# Binder Edits Against an Immunity Repressor

The target is an immunity repressor from Nocardioidaceae.

Target sequence: MGASKIVNEQEVVGWFAEGKTYAWMSEEYLTKYNIETVPSLWGNFRRRRGLARRITRDDNLIPWFVQPQHRWAYPVAMLRSEARARSGMGNSENTDERLASWKQTLQAANAVVHYDPDTADGFYYVPRLPSDTDIIRQPRLKTTRRKAAD

Starting minibinder: DEEERIRKILRKYKRYFEEVLNQSTKEERIDDLEELMEDMFEEAESNGLEKYYDVIEEFYQYYLKKVLSQ

Modelled complex:
Amino acid sequence: MGASKIVNEQEVVGWFAEGKTYAWMSEEYLTKYNIETVPSLWGNFRRRRGLARRITRDDNLIPWFVQPQHRWAYPVAMLRSEARARSGMGNSENTDERLASWKQTLQAANAVVHYDPDTADGFYYVPRLPSDTDIIRQPRLKTTRRKAAD
Amino acid sequence: DEEERIRKILRKYKRYFEEVLNQSTKEERIDDLEELMEDMFEEAESNGLEKYYDVIEEFYQYYLKKVLSQ
């Protein structure tokens, strides 16, 4: 293999731990080292080192194994924003306003978020039951986080 | 103007998504698409463009279908 473009691997590990994006890393490499890079460089590094993706995870707010086609639906985007707020990471002012409005809508409807992977939309709102202690319907049984690789 | 700003973000991420389609396995392509989608959404949020979420999702679904079909 030709010369590695990665100058300092521990630096990059630190960037992933700080939650830097692929785009940020590429800009930093151009500025700091005058090295042009592409997103797949960073993806390959992350996978090679076994590093986690930086998306905010909250097993209580997003406990489902979400199918790829449902992963970016509006309800789960709002749940990710709520997880950020609860963890202290914060959201933009616009996101906080939309999150507050969304939560108020759920409260007014006395509804919680439910996920059904066998439906086209995946996510929908259902009437709250006494067992619903938060803003989602917890799955009855713990599900596998993801299937083994194909 | 907000519409122009979201179009600039979409053009930037189009190049990124096209690049990751060259990864050797479907699993790697999907993994990088998902990370880039997170990056694109976060960039839009930091620019106050959350109202374009449906546009961003449609953009991602287009590339996801490409990867799933080979």

Every structure and every statement about binding here comes from computation; nothing was measured in the laboratory.

## E27M + D32E + E57A

Change: E27M + D32E + E57A. Effect on the binder's predicted hold on the target: much looser. The working design, at this point the starting minibinder, was kept.

Asp32, in the binder's second helix, had hydrogen-bonded to the target's Tyr22 and formed a salt bridge with its Arg47. Glu32 kept the salt bridge but lost the hydrogen bond, perhaps because the longer side chain suited that spot less well. Residue 27 had no steady contact before or after, and residue 57, in helix 3, went from grazing Trp72 and Ala73 to grazing Trp72 alone. Binder Gln23 also lost its contacts with Ser40 and Asn44. The three edits cannot be separated.

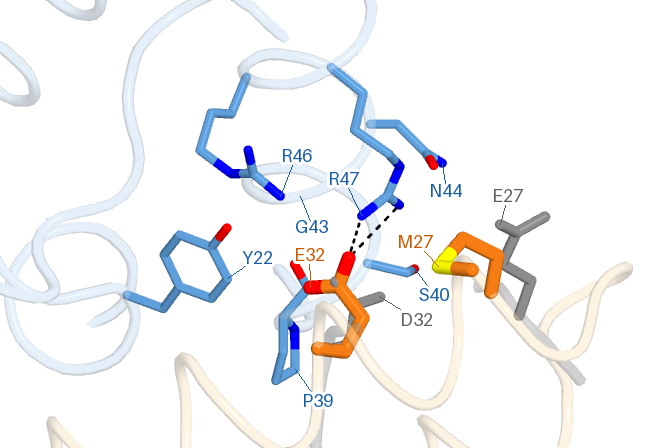
Close-up of D32E and E27M, with the old side chains in gray, the new ones in orange and target residues including Tyr22, Ser40, Asn44 and Arg47 in blue. Throughout, dashed lines are the polar contacts of just the one model drawn; only those that persist from model to model count as bonds in the text.

## D31P

It was D31P whose predicted consequences for binding were examined next: binding worsened, and the edit was dropped.

Asp31, in helix 2, had formed salt bridges with three target arginines, Arg46, Arg47 and Arg53. Pro31 only grazed Arg46 and Arg53. Binder Glu35 picked up a salt bridge with Arg53, but this evidently did not make up the difference. The likely reason is charge: proline has none to offer a cluster of positive side chains.

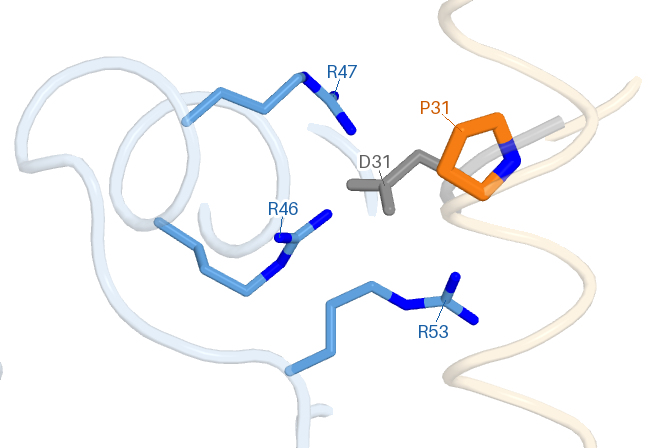
Close-up of D31P with the target's Arg46, Arg47 and Arg53.

## E28I + Q61M

As far as predicted binding to the target went, E28I + Q61M was roughly neutral. The working design stayed as it was.

In helix 2, Ile28 packed against the target's Arg47 just as Glu28 had. In helix 3, the side chain of Gln61 had hydrogen-bonded to the backbone of Gln69; Met61, which has no such polar group, made no steady contact. The modelled interface apparently tolerated that loss, at least alongside E28I.

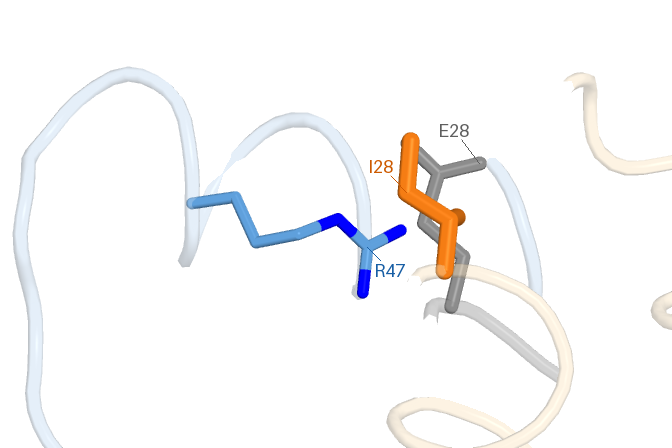
Close-up of E28I with the target's Arg47.

## Y16I + E19W + E35D

The Y16I + E19W + E35D change hurt predicted binding badly and was not adopted.

In the working design, Tyr16 and Glu19 on helix 1 met the target around Ala23, Val38, Pro39 and Ser40, while Glu35 on helix 2 packed against Tyr22. In the variant the binder docked differently. Ile16 and Trp19 both turned up against Trp72, and Asp35 lay near Arg53, Ile55 and Trp72. Swapping a charged residue for a large aromatic one may have favored this other placement, but the bundle does not show which edit was responsible.

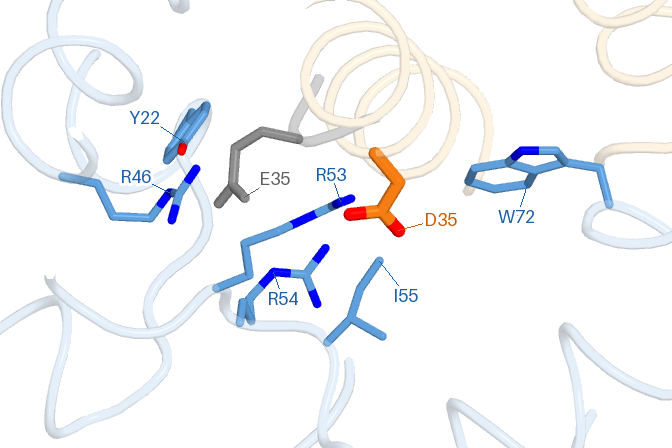
Close-up of E35D with target residues including Tyr22, Arg53, Ile55 and Trp72.

## D31W + E38M + E50Y

Change: D31W + E38M + E50Y. Effect on the binder's predicted hold on the target: neither clearly tighter nor clearly looser. The working design was retained.

Trp31 gave up the salt bridges of Asp31 but packed against the same three arginines. Met38, also on helix 2, kept the packing of Glu38 on Ile55 and Trp72 and added Arg54. Tyr50, in the loop before helix 3, kept only packing on Arg98, losing hydrogen bonds to Ser92, Thr95 and Arg98. The broad contact of tryptophan with the arginines may have offset some of the lost polar pairing.

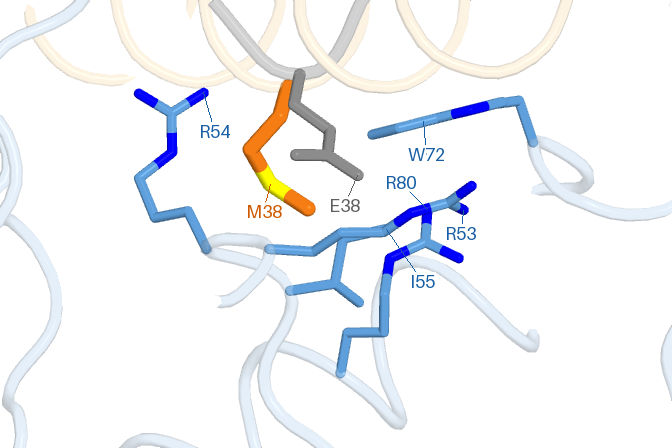
Close-up of E38M with target residues including Arg54, Ile55 and Trp72.

## Q23Y + E35D + D39W

It was Q23Y + E35D + D39W whose consequences were modelled here: predicted binding worsened severely, and the working design was kept.

Before the edits, Gln23 hydrogen-bonded to the target's Asn44, Glu35 packed on Tyr22, and Asp39 paired with Arg54 while hydrogen-bonding to the backbone of Tyr22. The model found no placement of the variant it could trust, so its new contacts cannot be read. One plausible factor is that tryptophan at position 39 removed a negative charge facing an arginine.

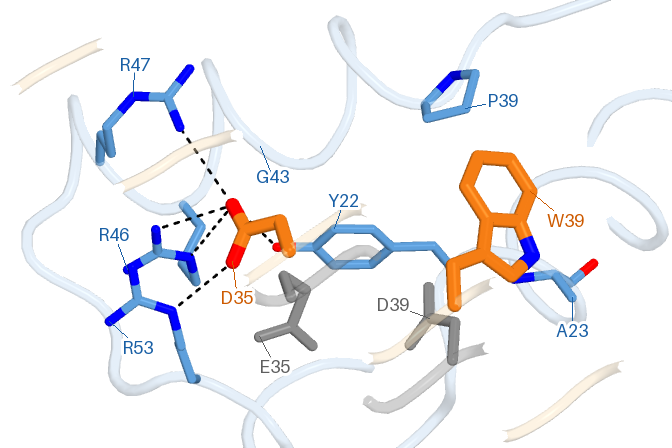
Close-up of D39W and E35D with target residues including Tyr22, Ala23, Arg46 and Arg53.

## E19A + Q23R + M37H

As far as predicted binding went, E19A + Q23R + M37H was strongly detrimental, and none of it was carried forward.

Glu19 had hydrogen-bonded to Ser40 and packed on Val38 and Pro39; Gln23 had reached Ser40 and Asn44; Met37 had packed on Trp72. Again the variant's position on the target was too uncertain to interpret. Alanine is too short to replace the reach of Glu19, which may have contributed, though the other two edits could matter as much.

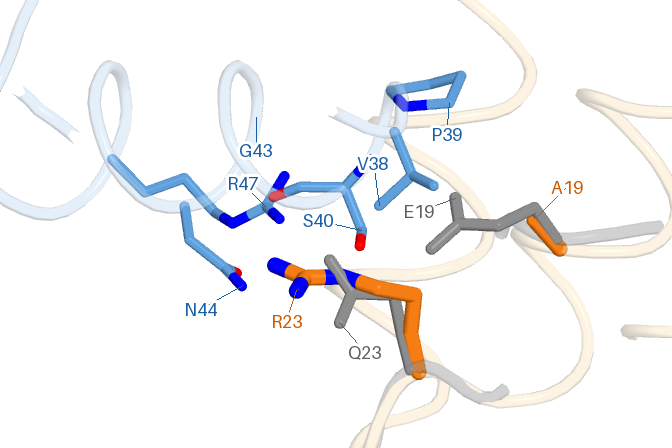
Close-up of Q23R and E19A, the variant laid onto the earlier design's pose, with target residues including Val38, Pro39, Ser40 and Asn44.

## D31E + D39E + E50D

The D31E + D39E + E50D change helped predicted binding, and this variant became the working design.

All three edits kept the negative charge and altered only side-chain length. Glu31 kept salt bridges with Arg46 and Arg47, but met Arg53 through packing and a hydrogen bond from its own backbone. Glu39 lost the salt bridge with Arg54, yet packed on Tyr22 and hydrogen-bonded to the backbone of both Tyr22 and Ala23, perhaps thanks to its extra length. Asp50 kept its hydrogen bonds to Thr95 and Arg98 while losing the one to Ser92. The contacts do not reveal which edit helped.

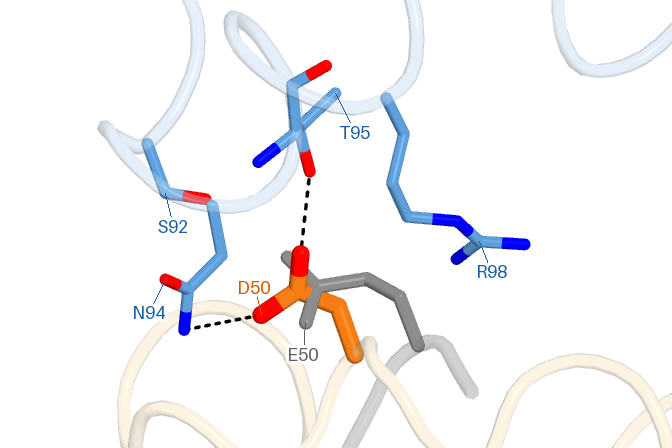
Close-up of E50D with the target's Ser92, Asn94, Thr95 and Arg98.

## K12S + E39R

Change: K12S + E39R. Effect on the binder's predicted hold on the target: much looser. The working design was unchanged.

Lys12, on helix 1, had merely grazed the target's Glu27. Glu39 had been better engaged, touching Thr21 and Tyr22 and hydrogen-bonding to the backbone of Tyr22 and Ala23. No reliable placement emerged for the variant. Arginine at position 39 would bring positive charge near the target's Arg54, a likely source of repulsion.

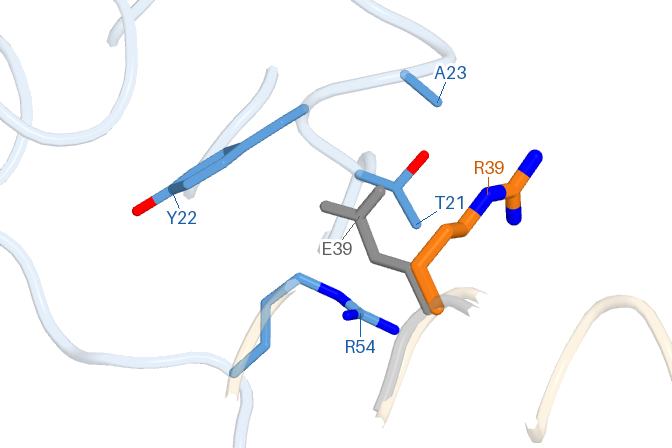
Close-up of E39R, the variant laid onto the earlier design's pose, with the target's Thr21, Tyr22, Ala23 and Arg54.

## E38M + Q61E

It was E38M + Q61E whose predicted consequences came next: binding held at about the same level. The edits were not kept.

Met38 again packed on Arg54, Ile55 and Trp72. Glu61 lost the hydrogen bond that Gln61 had made to the backbone of Gln69 and only brushed that residue. Binder Glu45 and Tyr53 also lost hydrogen bonds, to Thr95 and to the backbone of Trp72. The added packing of methionine may have balanced these losses.

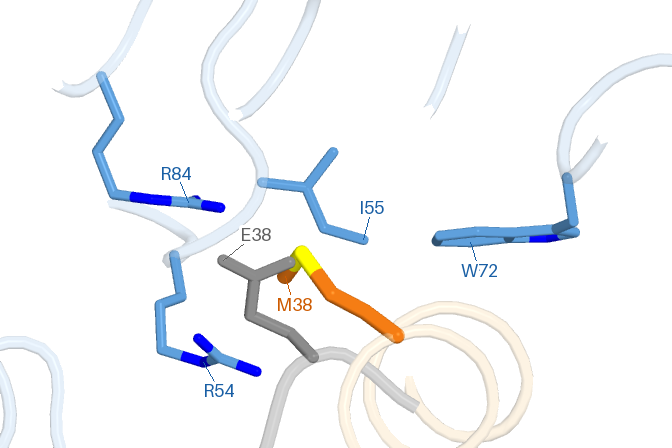
Close-up of E38M with the target's Arg54, Ile55, Trp72 and Arg84.

## E31D

As far as predicted binding went, E31D was beneficial, and it was carried forward.

This edit restored the starting residue at position 31 while keeping Glu39 and Asp50. Asp31 formed salt bridges with Arg46, Arg47 and Arg53, where Glu31 had bridged only the first two. The shorter acid therefore seems better suited to this arginine cluster. It also follows that the earlier gain did not depend on D31E.

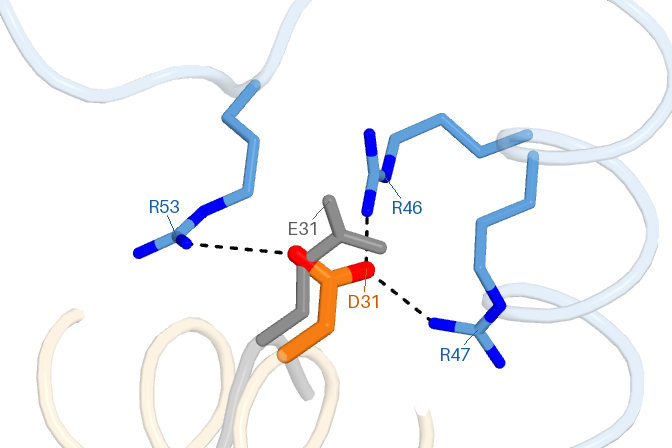
Close-up of E31D with the target's Arg46, Arg47 and Arg53.

## Y53F

The Y53F change hurt predicted binding, and the working design kept its tyrosine.

Tyr53, on helix 3, only grazed Arg98 in the current model, and Phe53 made no steady contact. In the starting model, however, the tyrosine side chain had hydrogen-bonded to the backbone of Trp72, which phenylalanine, lacking the hydroxyl, cannot do. That is a possible reason, but the contacts seen here do not fully explain the result.

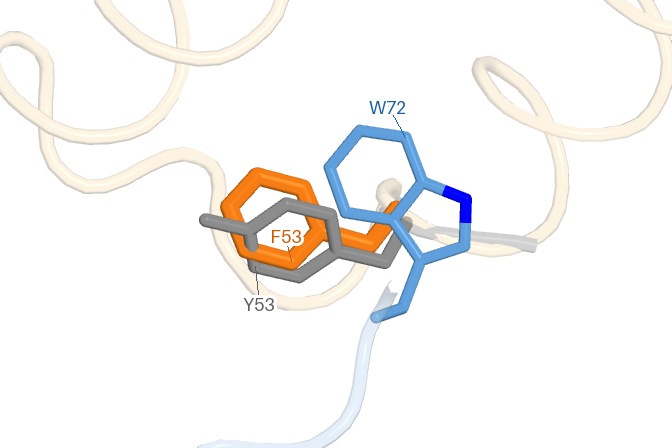
Close-up of Y53F, the old binder laid onto the new pose, with the target's Trp72.

## E34A

Change: E34A. Effect on the binder's predicted hold on the target: looser. The edit was rejected.

Glu34, on helix 2, had packed on Arg53 and Arg71, formed a salt bridge with Arg71 and hydrogen-bonded to Trp72. Ala34 only skimmed Arg53. With no other edit involved, the loss points to position 34 itself: alanine has neither the charge nor the length to engage these arginines.

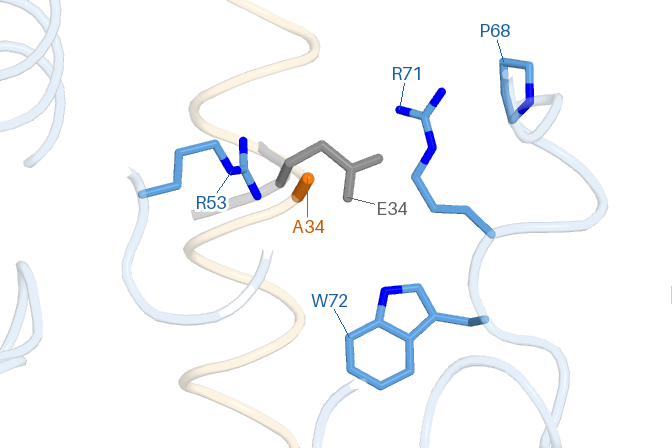
Close-up of E34A with the target's Arg53, Pro68, Arg71 and Trp72.

## D31W

It was D31W, this time alone, whose consequences were modelled: predicted binding worsened severely. Asp31 stayed.

Trp31 packed on Arg47 and Ala149, and all three salt bridges disappeared. Glu34 regained one with Arg53, without rescuing the variant. An uncharged tryptophan probably cannot replace an acid here. The earlier bundle containing D31W had fared better, but there the tryptophan packed on all three arginines and two other edits were present.

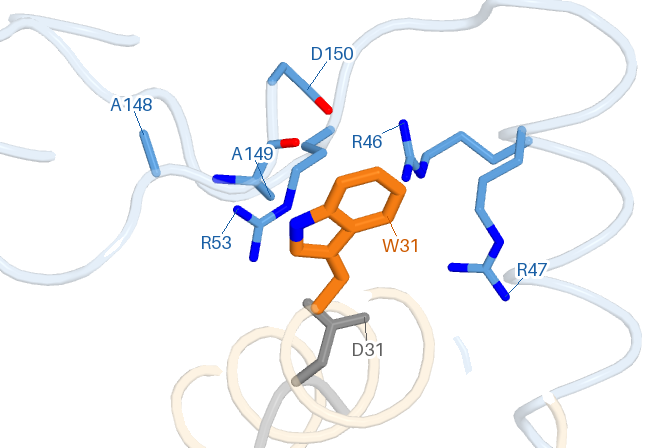
Close-up of D31W with target residues including Arg46, Arg47, Arg53 and Ala149.

## F41L + E57R

As far as predicted binding went, F41L + E57R was beneficial, and the variant became the working design.

Leu41, on helix 2, packed on Trp72 as Phe41 had. On helix 3, Glu57 had only grazed Trp72 and Ala73, whereas Arg57 packed on both, probably because its longer side chain covers more surface. Glu34 exchanged its hydrogen bond with Trp72 for a salt bridge with Arg53. The new contacts draw attention to Arg57, but the two edits were never tested apart.

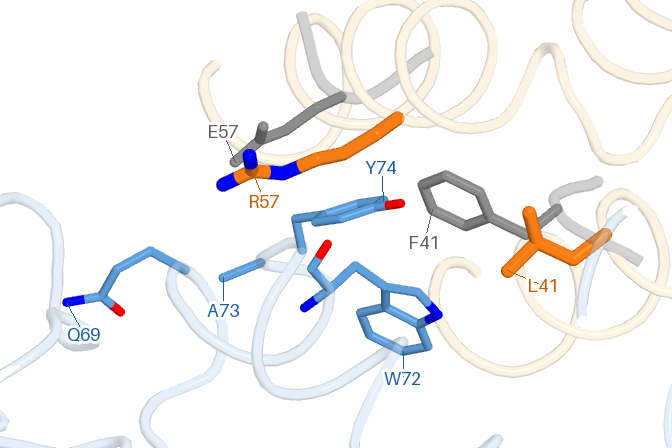
Close-up of E57R and F41L with the target's Gln69, Trp72, Ala73 and Tyr74.

## Y16S

The Y16S change hurt predicted binding, and Tyr16 was retained.

Tyr16 had packed on Ala23 and Pro39. Ser16 instead hydrogen-bonded to Ser40, while neighboring Glu19 lost its packing on Val38 and Pro39 and its hydrogen bond to the backbone of Ser40. The small polar side chain presumably could not replace the tyrosine's broad aromatic surface.

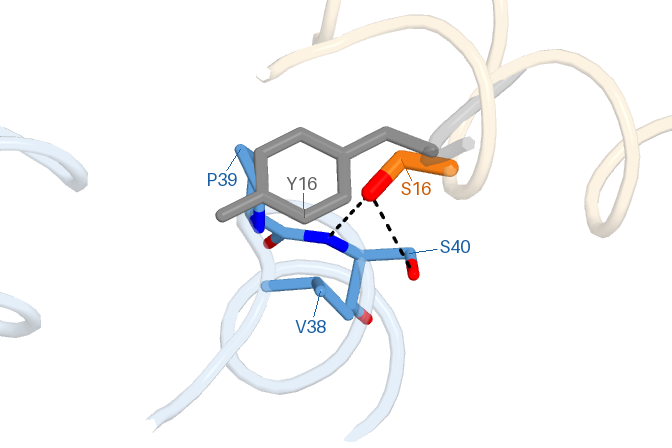
Close-up of Y16S, the old binder laid onto the new pose, with the target's Val38, Pro39 and Ser40.

## E19V + M37L + Y60L

Change: E19V + M37L + Y60L. Effect on the binder's predicted hold on the target: much looser. The working design stood.

Val19 still packed on Val38 but lost Pro39 and the hydrogen bonds to Ser40, which its nonpolar side chain cannot form. Leu37 and Leu60 both still packed on Trp72, as Met37 and Tyr60 had. Arg57 lost its packing on Trp72 and Ala73. Position 19 shows the clearest direct loss, but the share of each edit is unknown.

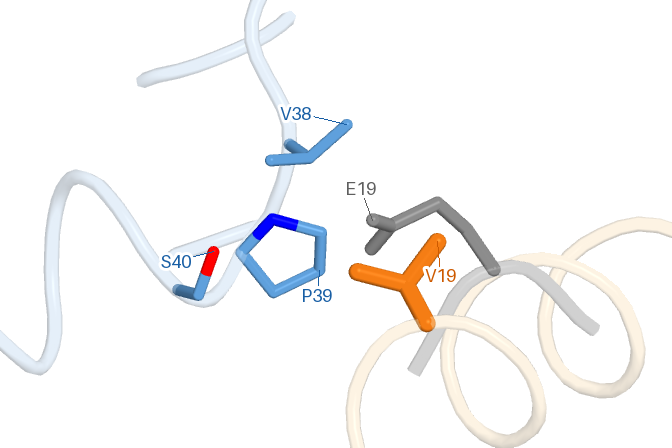
Close-up of E19V with the target's Val38, Pro39 and Ser40.

## L41W + R57E

It was L41W + R57E whose consequences were modelled here: predicted binding worsened severely, and neither edit was kept.

Trp41 left Trp72 and only grazed Arg84, perhaps because it was too bulky for the place leucine had filled. Glu57 returned to a slight touch on Trp72, and Gln61 lost its hydrogen bond to the backbone of Gln69. Both positions lost packing, so the blame cannot be divided.

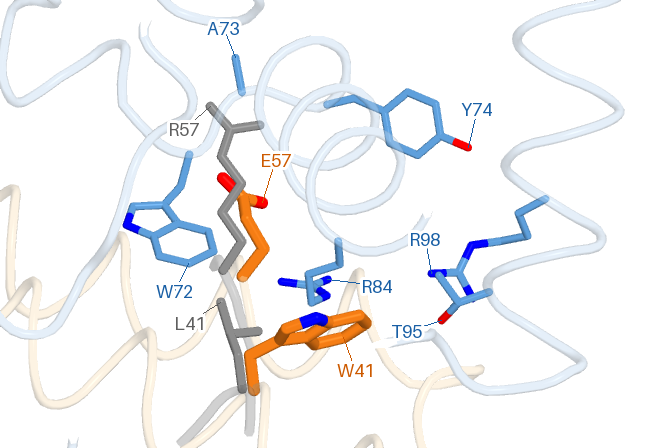
Close-up of L41W and R57E with target residues including Trp72, Ala73 and Arg84.

## The final design

The best design overall was the variant that introduced F41L + E57R. It differs from the starting minibinder by D39E, F41L, E50D and E57R, and its predicted binding was far better.

Final sequence: DEEERIRKILRKYKRYFEEVLNQSTKEERIDDLEELMEEMLEEAESNGLDKYYDVIREFYQYYLKKVLSQ

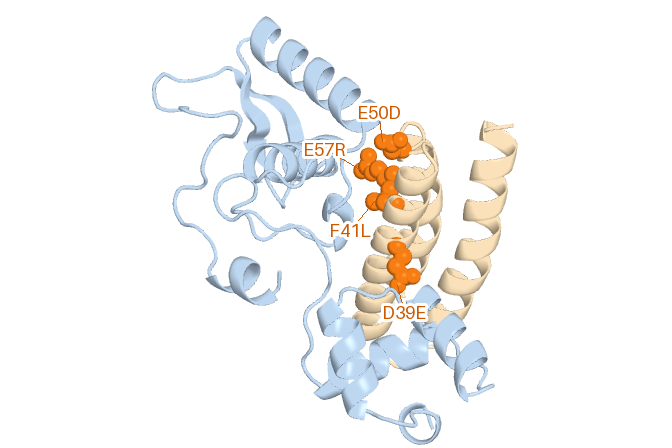
The whole final complex, with the target in pale blue, the binder in pale orange and the side chains that differ from the start as orange spheres.

## What this target wants from a binder

The predictions favor acids on helix 2 facing the target's arginines. Position 31 has the best support: aspartate outperformed glutamate directly, and proline and tryptophan each did worse alone. Glutamate at 34 is also supported by a single edit. At 39, glutamate appeared in a successful bundle, while tryptophan and arginine appeared in failed ones, so an acid looks preferable there.

On helix 1, the predictions favor an aromatic tyrosine at 16 against Ala23 and Pro39. Glutamate at 19, which reaches Ser40, is a sensible choice to keep, although its replacements were tested only in bundles. On helix 3, tyrosine at 53 outperformed phenylalanine.

Around Trp72, leucine at 41 and arginine at 57 are favored as a pair; their separate worth is unknown. In the loop, aspartate at 50 came with a gain but was not isolated. Positions 28, 38 and 61 seem more forgiving, since their edits left predicted binding about level, though always in combination.

What to avoid, on these predictions, is removing negative charge opposite the arginines, placing positive charge near Arg54, or trading the tyrosine at 16 for a small polar residue.